The target is an M24 family metallopeptidase from Dorea, or possibly a single domain of it. The binding site runs along the edge of one of its strands and spreads onto the neighbouring loops. The binder is a 66-residue miniprotein that lays a strand of its own along that edge, with a helix beside it.

Target sequence: MGGEKYGLNISMTRMVYFVPVPEEIKGRMQKTQKIFAAMQNLMKDGMSYQAYFRKVQELYAKEGCPEEWKMHHQGGPTGYGCREFTVTPETKGVIKKNQAYAWNPTIAGTKCEETTFLTDKGVGIFTRTKAWPCTVIETEYGSCSVADILYIKNE

Starting binder: MTLRRRSDPGEIEVRFRAFTPDEKYPGMPYAVEVSFYARDLEAVARPLDPVERAMFRFAERLRRAR

Structure prediction before any mutation:
Amino acid sequence: MGGEKYGLNISMTRMVYFVPVPEEIKGRMQKTQKIFAAMQNLMKDGMSYQAYFRKVQELYAKEGCPEEWKMHHQGGPTGYGCREFTVTPETKGVIKKNQAYAWNPTIAGTKCEETTFLTDKGVGIFTRTKAWPCTVIETEYGSCSVADILYIKNE
Amino acid sequence: MTLRRRSDPGEIEVRFRAFTPDEKYPGMPYAVEVSFYARDLEAVARPLDPVERAMFRFAERLRRAR
């Protein structure tokens, strides 16, 4: 029984480097951030997970990475207790307002993850913090402020 | 870092994980994953300031362990 866990499960990921971030990784992170930003703006109440996942696959292909969605799950709804499921091409069900989601697109070496909600007023990112570096990403579906890589000089 | 689960409804479980990317980039970048529980949507903001401070402390520990 999952009674040991109380409350809504909130997930987030932050990327950290202790050397200057290689240009290849910066480029991959920009692509991952674009996919993440588009994923937030694409969510609609009632949209099937299968339709949503097809859009995600298109996003990866647009970034020149048509196979990368296979290398990691893309996330899915998160809820109370320990249970959550990840969305796949076969996942039944629909995106719902007032349901928490933790989408986590990944391109090798980079990852973006926040807990977000689709509300009556649009998508809210509820794990935004104050000090972590962020950048605004513009996509054809809208813009989104996303967490960026933190570089901590290794002394 | 592994945190034990809590059975008290008033307690917040915070989990930190760090891993390097796949075999292509072993040992260099870290993804710091954080999870915690909030009572409801409106309560998400309460733990974020201390969680962010903990994220920076956790990242510093990773730096020193290298």

All structures and binding effects here are computed, not measured in a lab. Each round tests one or two swaps in the binder against the reference, the best design so far.

## Round 1: R63E

Will the target be bound less tightly after R63E? Yes, less tightly, by prediction. The binder's R63, late in the helix, rests against the target's F18, I152 and N154. Glutamate is shorter and oppositely charged, so it may suit that patch less well, but the variant's placement is too uncertain to tell.

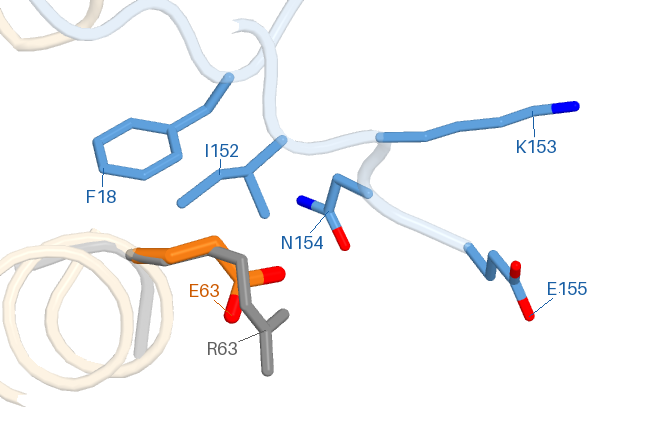
R63E near the target's F18, I152 and N154, with the old side chain gray, the new one orange and target residues blue. Dashes in these pictures mark polar contacts in a single prediction; the text follows the consensus of the predictions, so the two can differ.

## Round 2: E52M

Would E52M likely compromise the binder's hold? Yes, the predicted hold is far weaker. From the helix, E52 hydrogen-bonds to the target's T129 and to the backbone of K130, A131 and W132. Methionine has no carboxylate to gather up a loop this way, which probably explains the loss, though the variant yields no reliable pose.

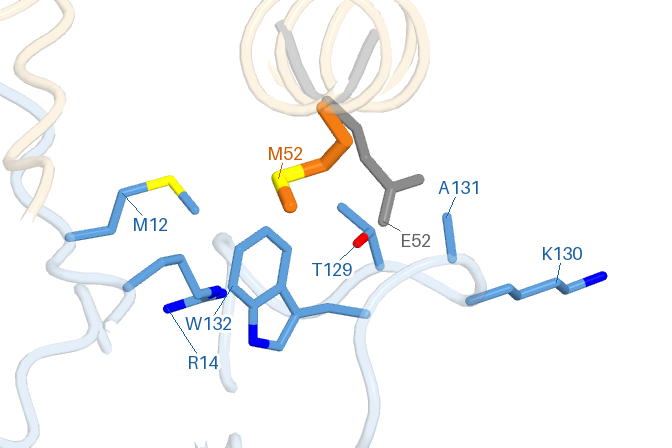
E52M beside the target's T129, K130, A131 and W132.

## Round 3: E52P

Would the E52P variant be preferred over the reference? No, the reference is predicted to bind far better. Proline cannot make glutamate's hydrogen bonds to the target loop either, and it tends to disrupt helices. Both could matter, but again there is no dependable structure to inspect.

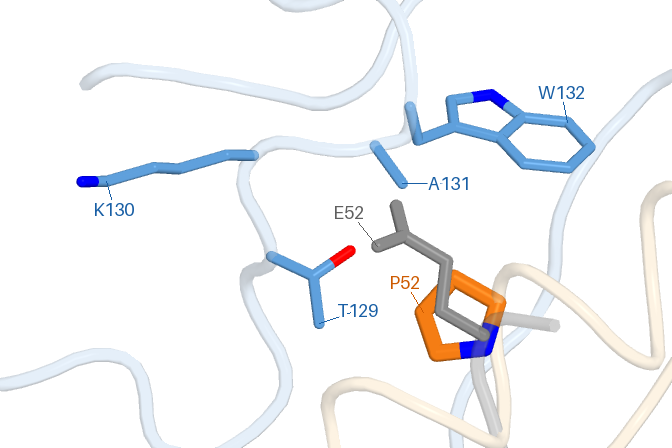
E52P next to the target loop from T129 to W132.

## Round 4: R5Q and R63V

Would R5Q with R63V be a step backward? Yes, predicted binding worsens. The binder's R5 sits in a loop with no lasting target contact, while valine at 63 has much less reach toward the target's F18, I152 and N154. Round 1 makes position 63 the likelier cause, but the pose is uncertain and neither swap is tested alone.

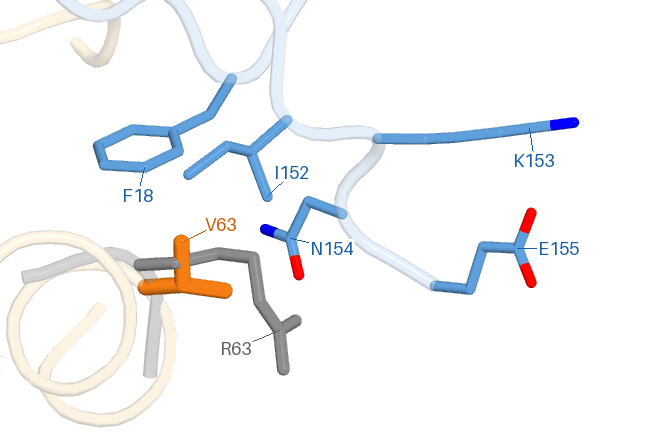
R63V with the target's F18, I152 and N154.

## Round 5: L48K

Will the target be bound less tightly after L48K? Yes, far less tightly in the model. L48, on the binder's helix, lies against the target's T127 and T129. Lysine may bring a charge into a spot that favors a hydrocarbon, although its own position cannot be established.

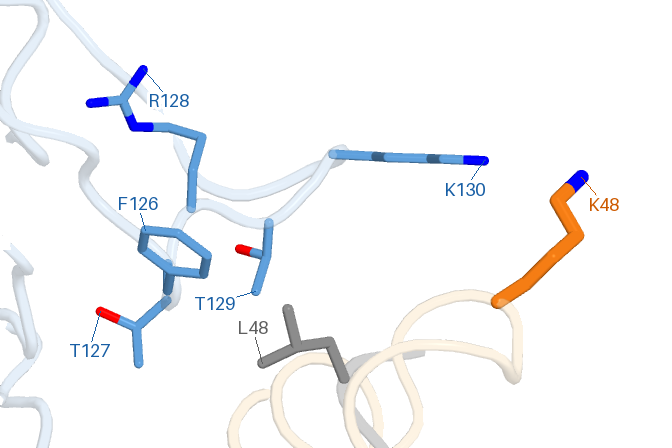
L48K, laid onto the earlier design's pose, near the target's T127 and T129.

## Round 6: A31E and V34Q

Would A31E with V34Q likely compromise the hold? Yes, and the predicted loss is large. Both are on the binder's pairing strand: A31 only grazes the target's T13, R14 and M15, while V34 shares a backbone hydrogen bond with the target's M12 and nestles against it. Polar side chains may fit poorly here, but with two swaps and no trustworthy pose, the blame cannot be assigned.

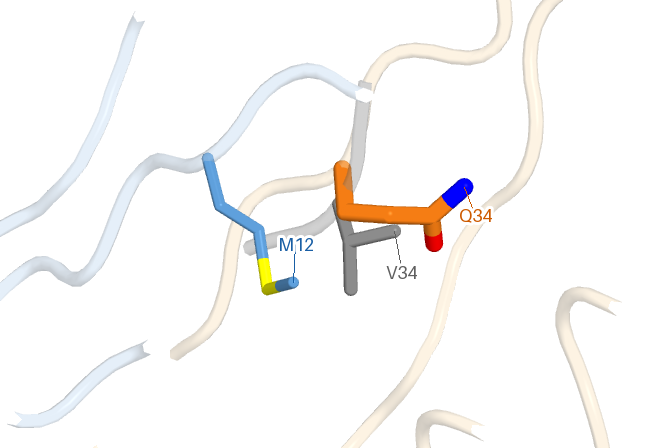
V34Q beside the target's M12.

## Round 7: A59V

Would the A59V variant be preferred for engaging the target? Yes, it is predicted to bind better. Alanine at this helix position touches only the target's V16, whereas valine also reaches F18 and W132. Two extra methyl groups appear to fill a hydrophobic gap, outweighing a lost contact between the binder's L41 and the target's F117. A59V is carried into the new reference.

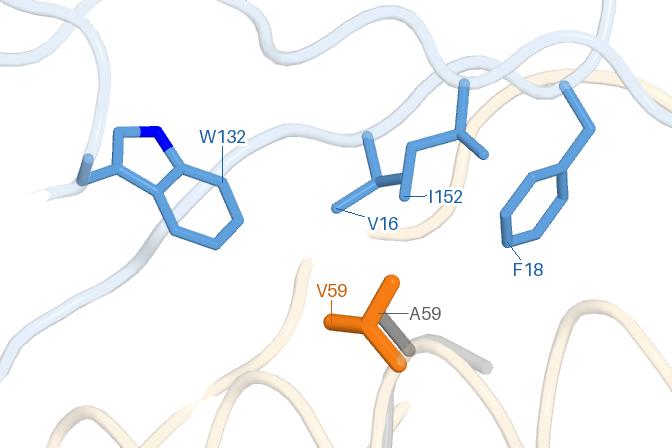
A59V among the target's V16, F18, W132 and I152.

## Round 8: K24D

Would K24D be a step backward? No, the prediction is more like standing still. Neither lysine nor aspartate keeps a steady hold on the target from this binder loop, which may be why reversing the charge matters so little. The reference keeps K24.

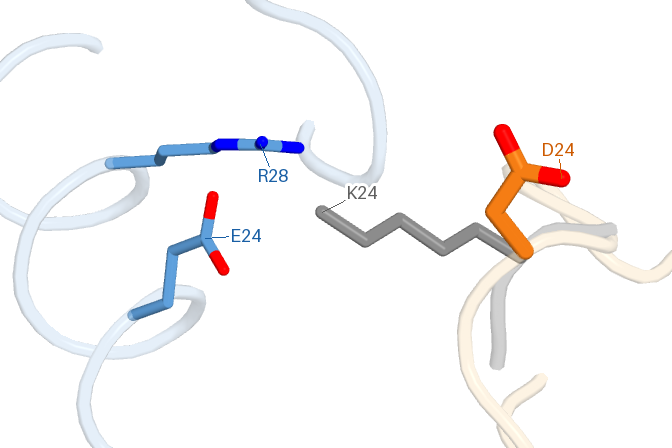
K24D with the target's E24 and R28.

## Round 9: E13D and Y25R

Will E13D with Y25R loosen binding? No, it is expected to be about equally tight. The binder's loop position 13 makes no consistent target contact with either acid. Its Y25, also in a loop, hydrogen-bonds to the target's E24 and leans on I25. Arginine instead forms a salt bridge with E24 but sits near the target's positive R28, so gains and losses may cancel. Neither swap is kept.

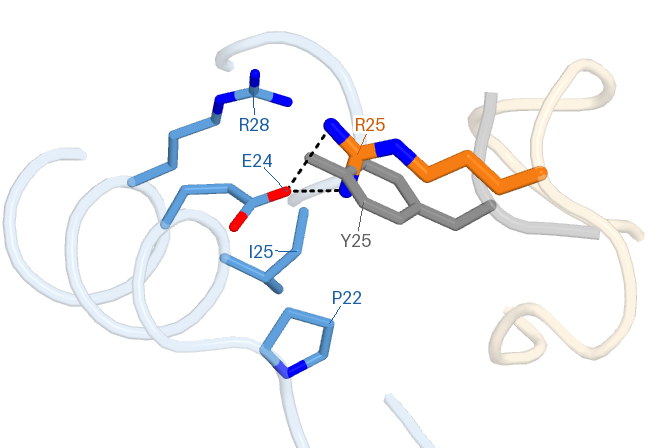
Y25R near the target's E24, I25 and R28.

## Round 10: E52I

Would E52I likely compromise the hold? Yes, the modelled hold weakens. Isoleucine touches the target's M12 and T129, but all of glutamate's hydrogen bonds to the loop disappear, as does a salt bridge between the binder's D49 and the target's K130. Together with methionine and proline, this suggests that nonpolar contact cannot replace the carboxylate.

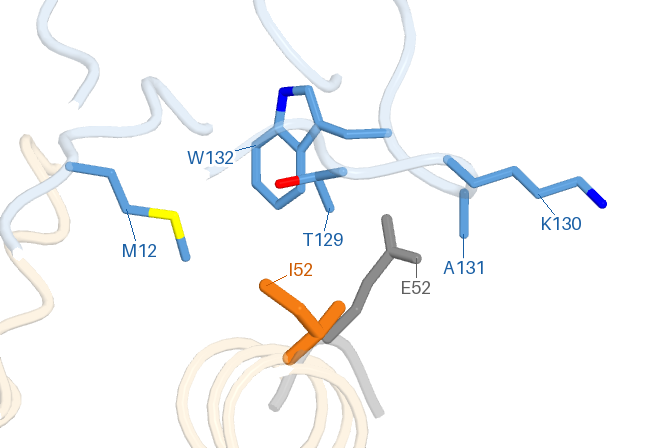
E52I with the target's M12 and its T129 to W132 loop.

## Round 11: V34Y

Would the V34Y variant be preferred over the reference? No, the reference binds better in the prediction. Tyrosine keeps both the backbone bond and the packing with the target's M12, though the binder's D49 no longer packs against the target's K130. These contacts do not clearly explain the drop. Compact valine may simply fit best, which would also agree with round 6.

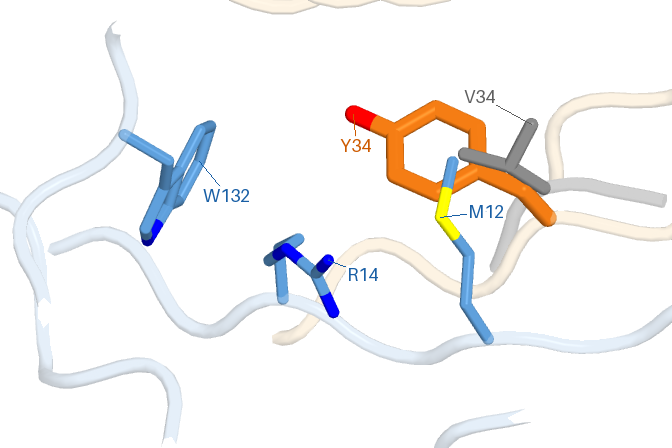
V34Y near the target's M12, R14 and W132.

## Round 12: M55F

Would M55F be a step backward? Yes, computed binding worsens. On the binder's helix, M55 fits among the target's M12, R14 and W132. Phenylalanine keeps the last two but loses M12, while the binder's V59 loses the target's W132 and its D49 loses K130. The rigid ring probably fits less well than a flexible methionine, unsettling its neighbours.

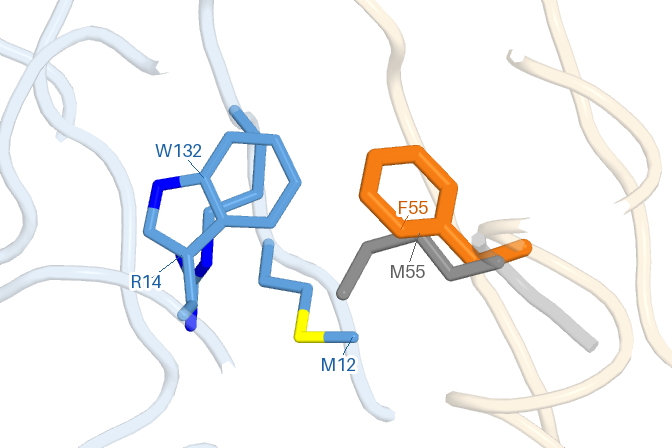
M55F among the target's M12, R14 and W132.

## Round 13: E33Q

Will the target be bound less tightly after E33Q? No, the model has it bound about as tightly. E33, on the binder's strand, forms a salt bridge with the target's K111 but lies near its negative E113. Neutral glutamine gives up the bridge and hydrogen-bonds to E113 instead, apparently an even trade. The reference keeps E33.

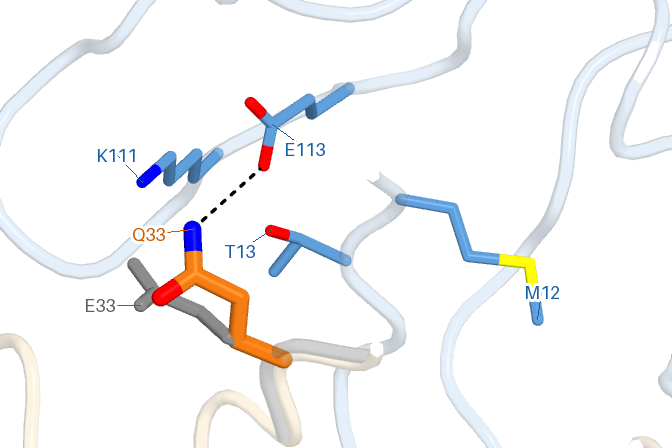
E33Q with the target's K111 and E113.

## Round 14: P29G

Would P29G likely compromise the hold? Unlikely; the hold is predicted to tighten. Proline, at the start of the binder's pairing strand, rests on the target's Y17, and glycine only brushes V16 and Y17. The gains lie nearby: the binder's M28 forms a backbone hydrogen bond with the target's F18, and its P21 and D22 reach the target's M15 and I25, respectively. Glycine's flexibility plausibly lets the strand pairing extend. P29G joins the reference.

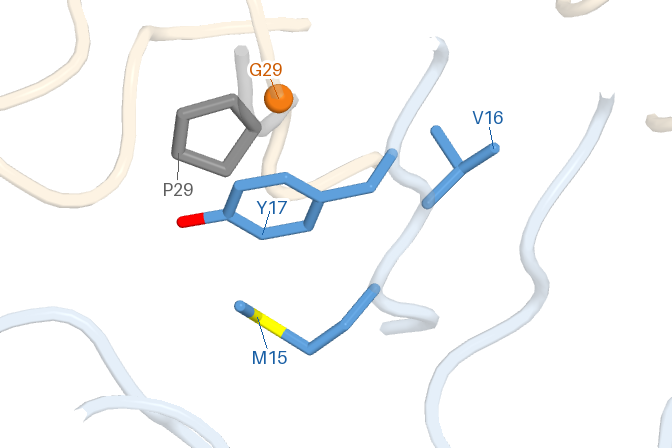
P29G alongside the target's M15, V16 and Y17.

## Round 15: M28L and A31I

Would a variant with M28L and A31I be preferred? Yes, it is expected to bind better. In the binder's loop, L28 keeps methionine's backbone bond to the target's F18 and its contact with V19. On the strand, I31 settles against the target's M15, G109 and K111, where alanine made only glancing contact. The binder's D22 and K24 lose their salt bridges to the target, yet the pair still comes out ahead. Isoleucine's added packing is a plausible reason, but neither swap is isolated. Both are carried forward.

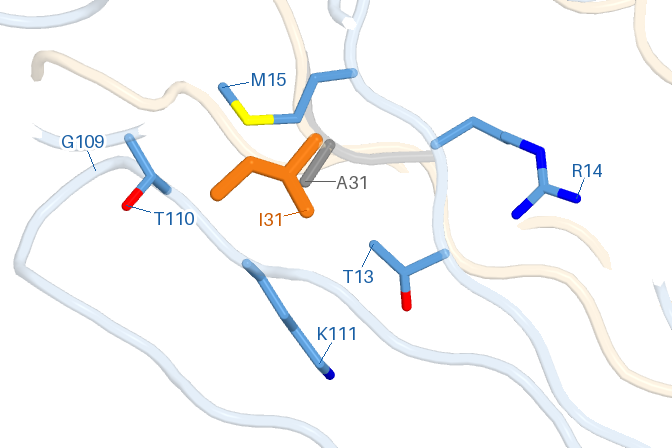
A31I near the target's M15, G109 and K111.

## Round 16: S7A

Would S7A be a step backward? No, predicted binding stays about level. This binder loop position makes no stable target contact as serine or alanine, so the hydroxyl seems to contribute little. The reference is unchanged.

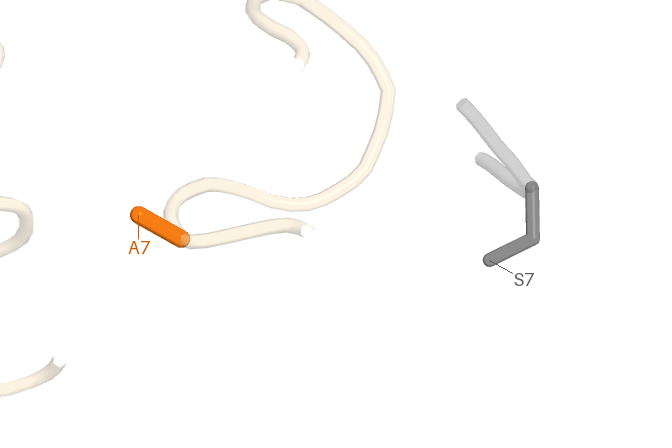
S7A, with the old binder laid onto the new pose and no target residue close enough to draw.

## Round 17: V32A

Will the target be bound less tightly after V32A? Yes, the prediction is for looser binding. Alanine preserves the strand's backbone bond to the target's R14, and the binder even gains contacts elsewhere, so the contacts leave this result unexplained. Valine favors strands more than alanine does and may help hold the binder's shape. V32 stays.

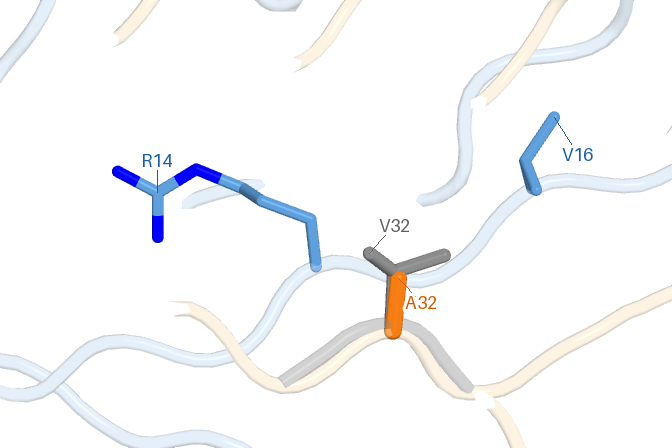
V32A beside the target's R14 and V16.

## What this target wants

The best design is the reference from round 15, carrying M28L, P29G, A31I and A59V. Its modelled interface is confident, and it is predicted to bind far better than the start.

Final binder: MTLRRRSDPGEIEVRFRAFTPDEKYPGLGYIVEVSFYARDLEAVARPLDPVERAMFRFVERLRRAR

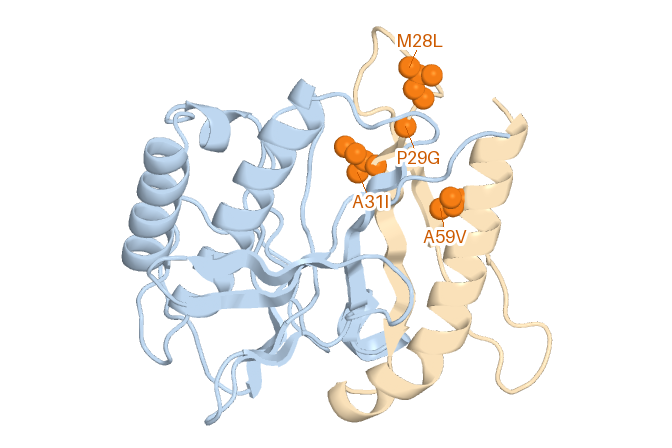
The whole final complex, target pale blue and binder pale orange, with side chains that differ from the start as orange spheres.

The predictions favor a long strand pairing, with binder residues 28, 30, 32, 34, 36 and 38 bonding to the target's backbone from F18 to L8. They favor glycine over proline at binder position 29, valine at 32 and 34, and isoleucine at 31 alongside leucine at 28. Position 33 accepts glutamate or glutamine.

On the binder's helix, they favor glutamate at 52 to hydrogen-bond with the target's T129 to W132 loop, flanked by leucine at 48 and flexible methionine at 55. Valine at 59 fills the space by the target's V16, F18 and W132, and a long arginine at 63 reaches its F18 and N154. The binder's L41, V44, F56 and L62 add hydrophobic packing, though none is varied here.

The predictions argue against a nonpolar residue at 52, lysine at 48, aromatic rings at 34 or 55, alanine at 32, glutamate at 63, and the pairs A31E with V34Q and R5Q with R63V. The swaps tried at binder loop positions 7, 13, 24 and 25 offer little predicted gain or loss.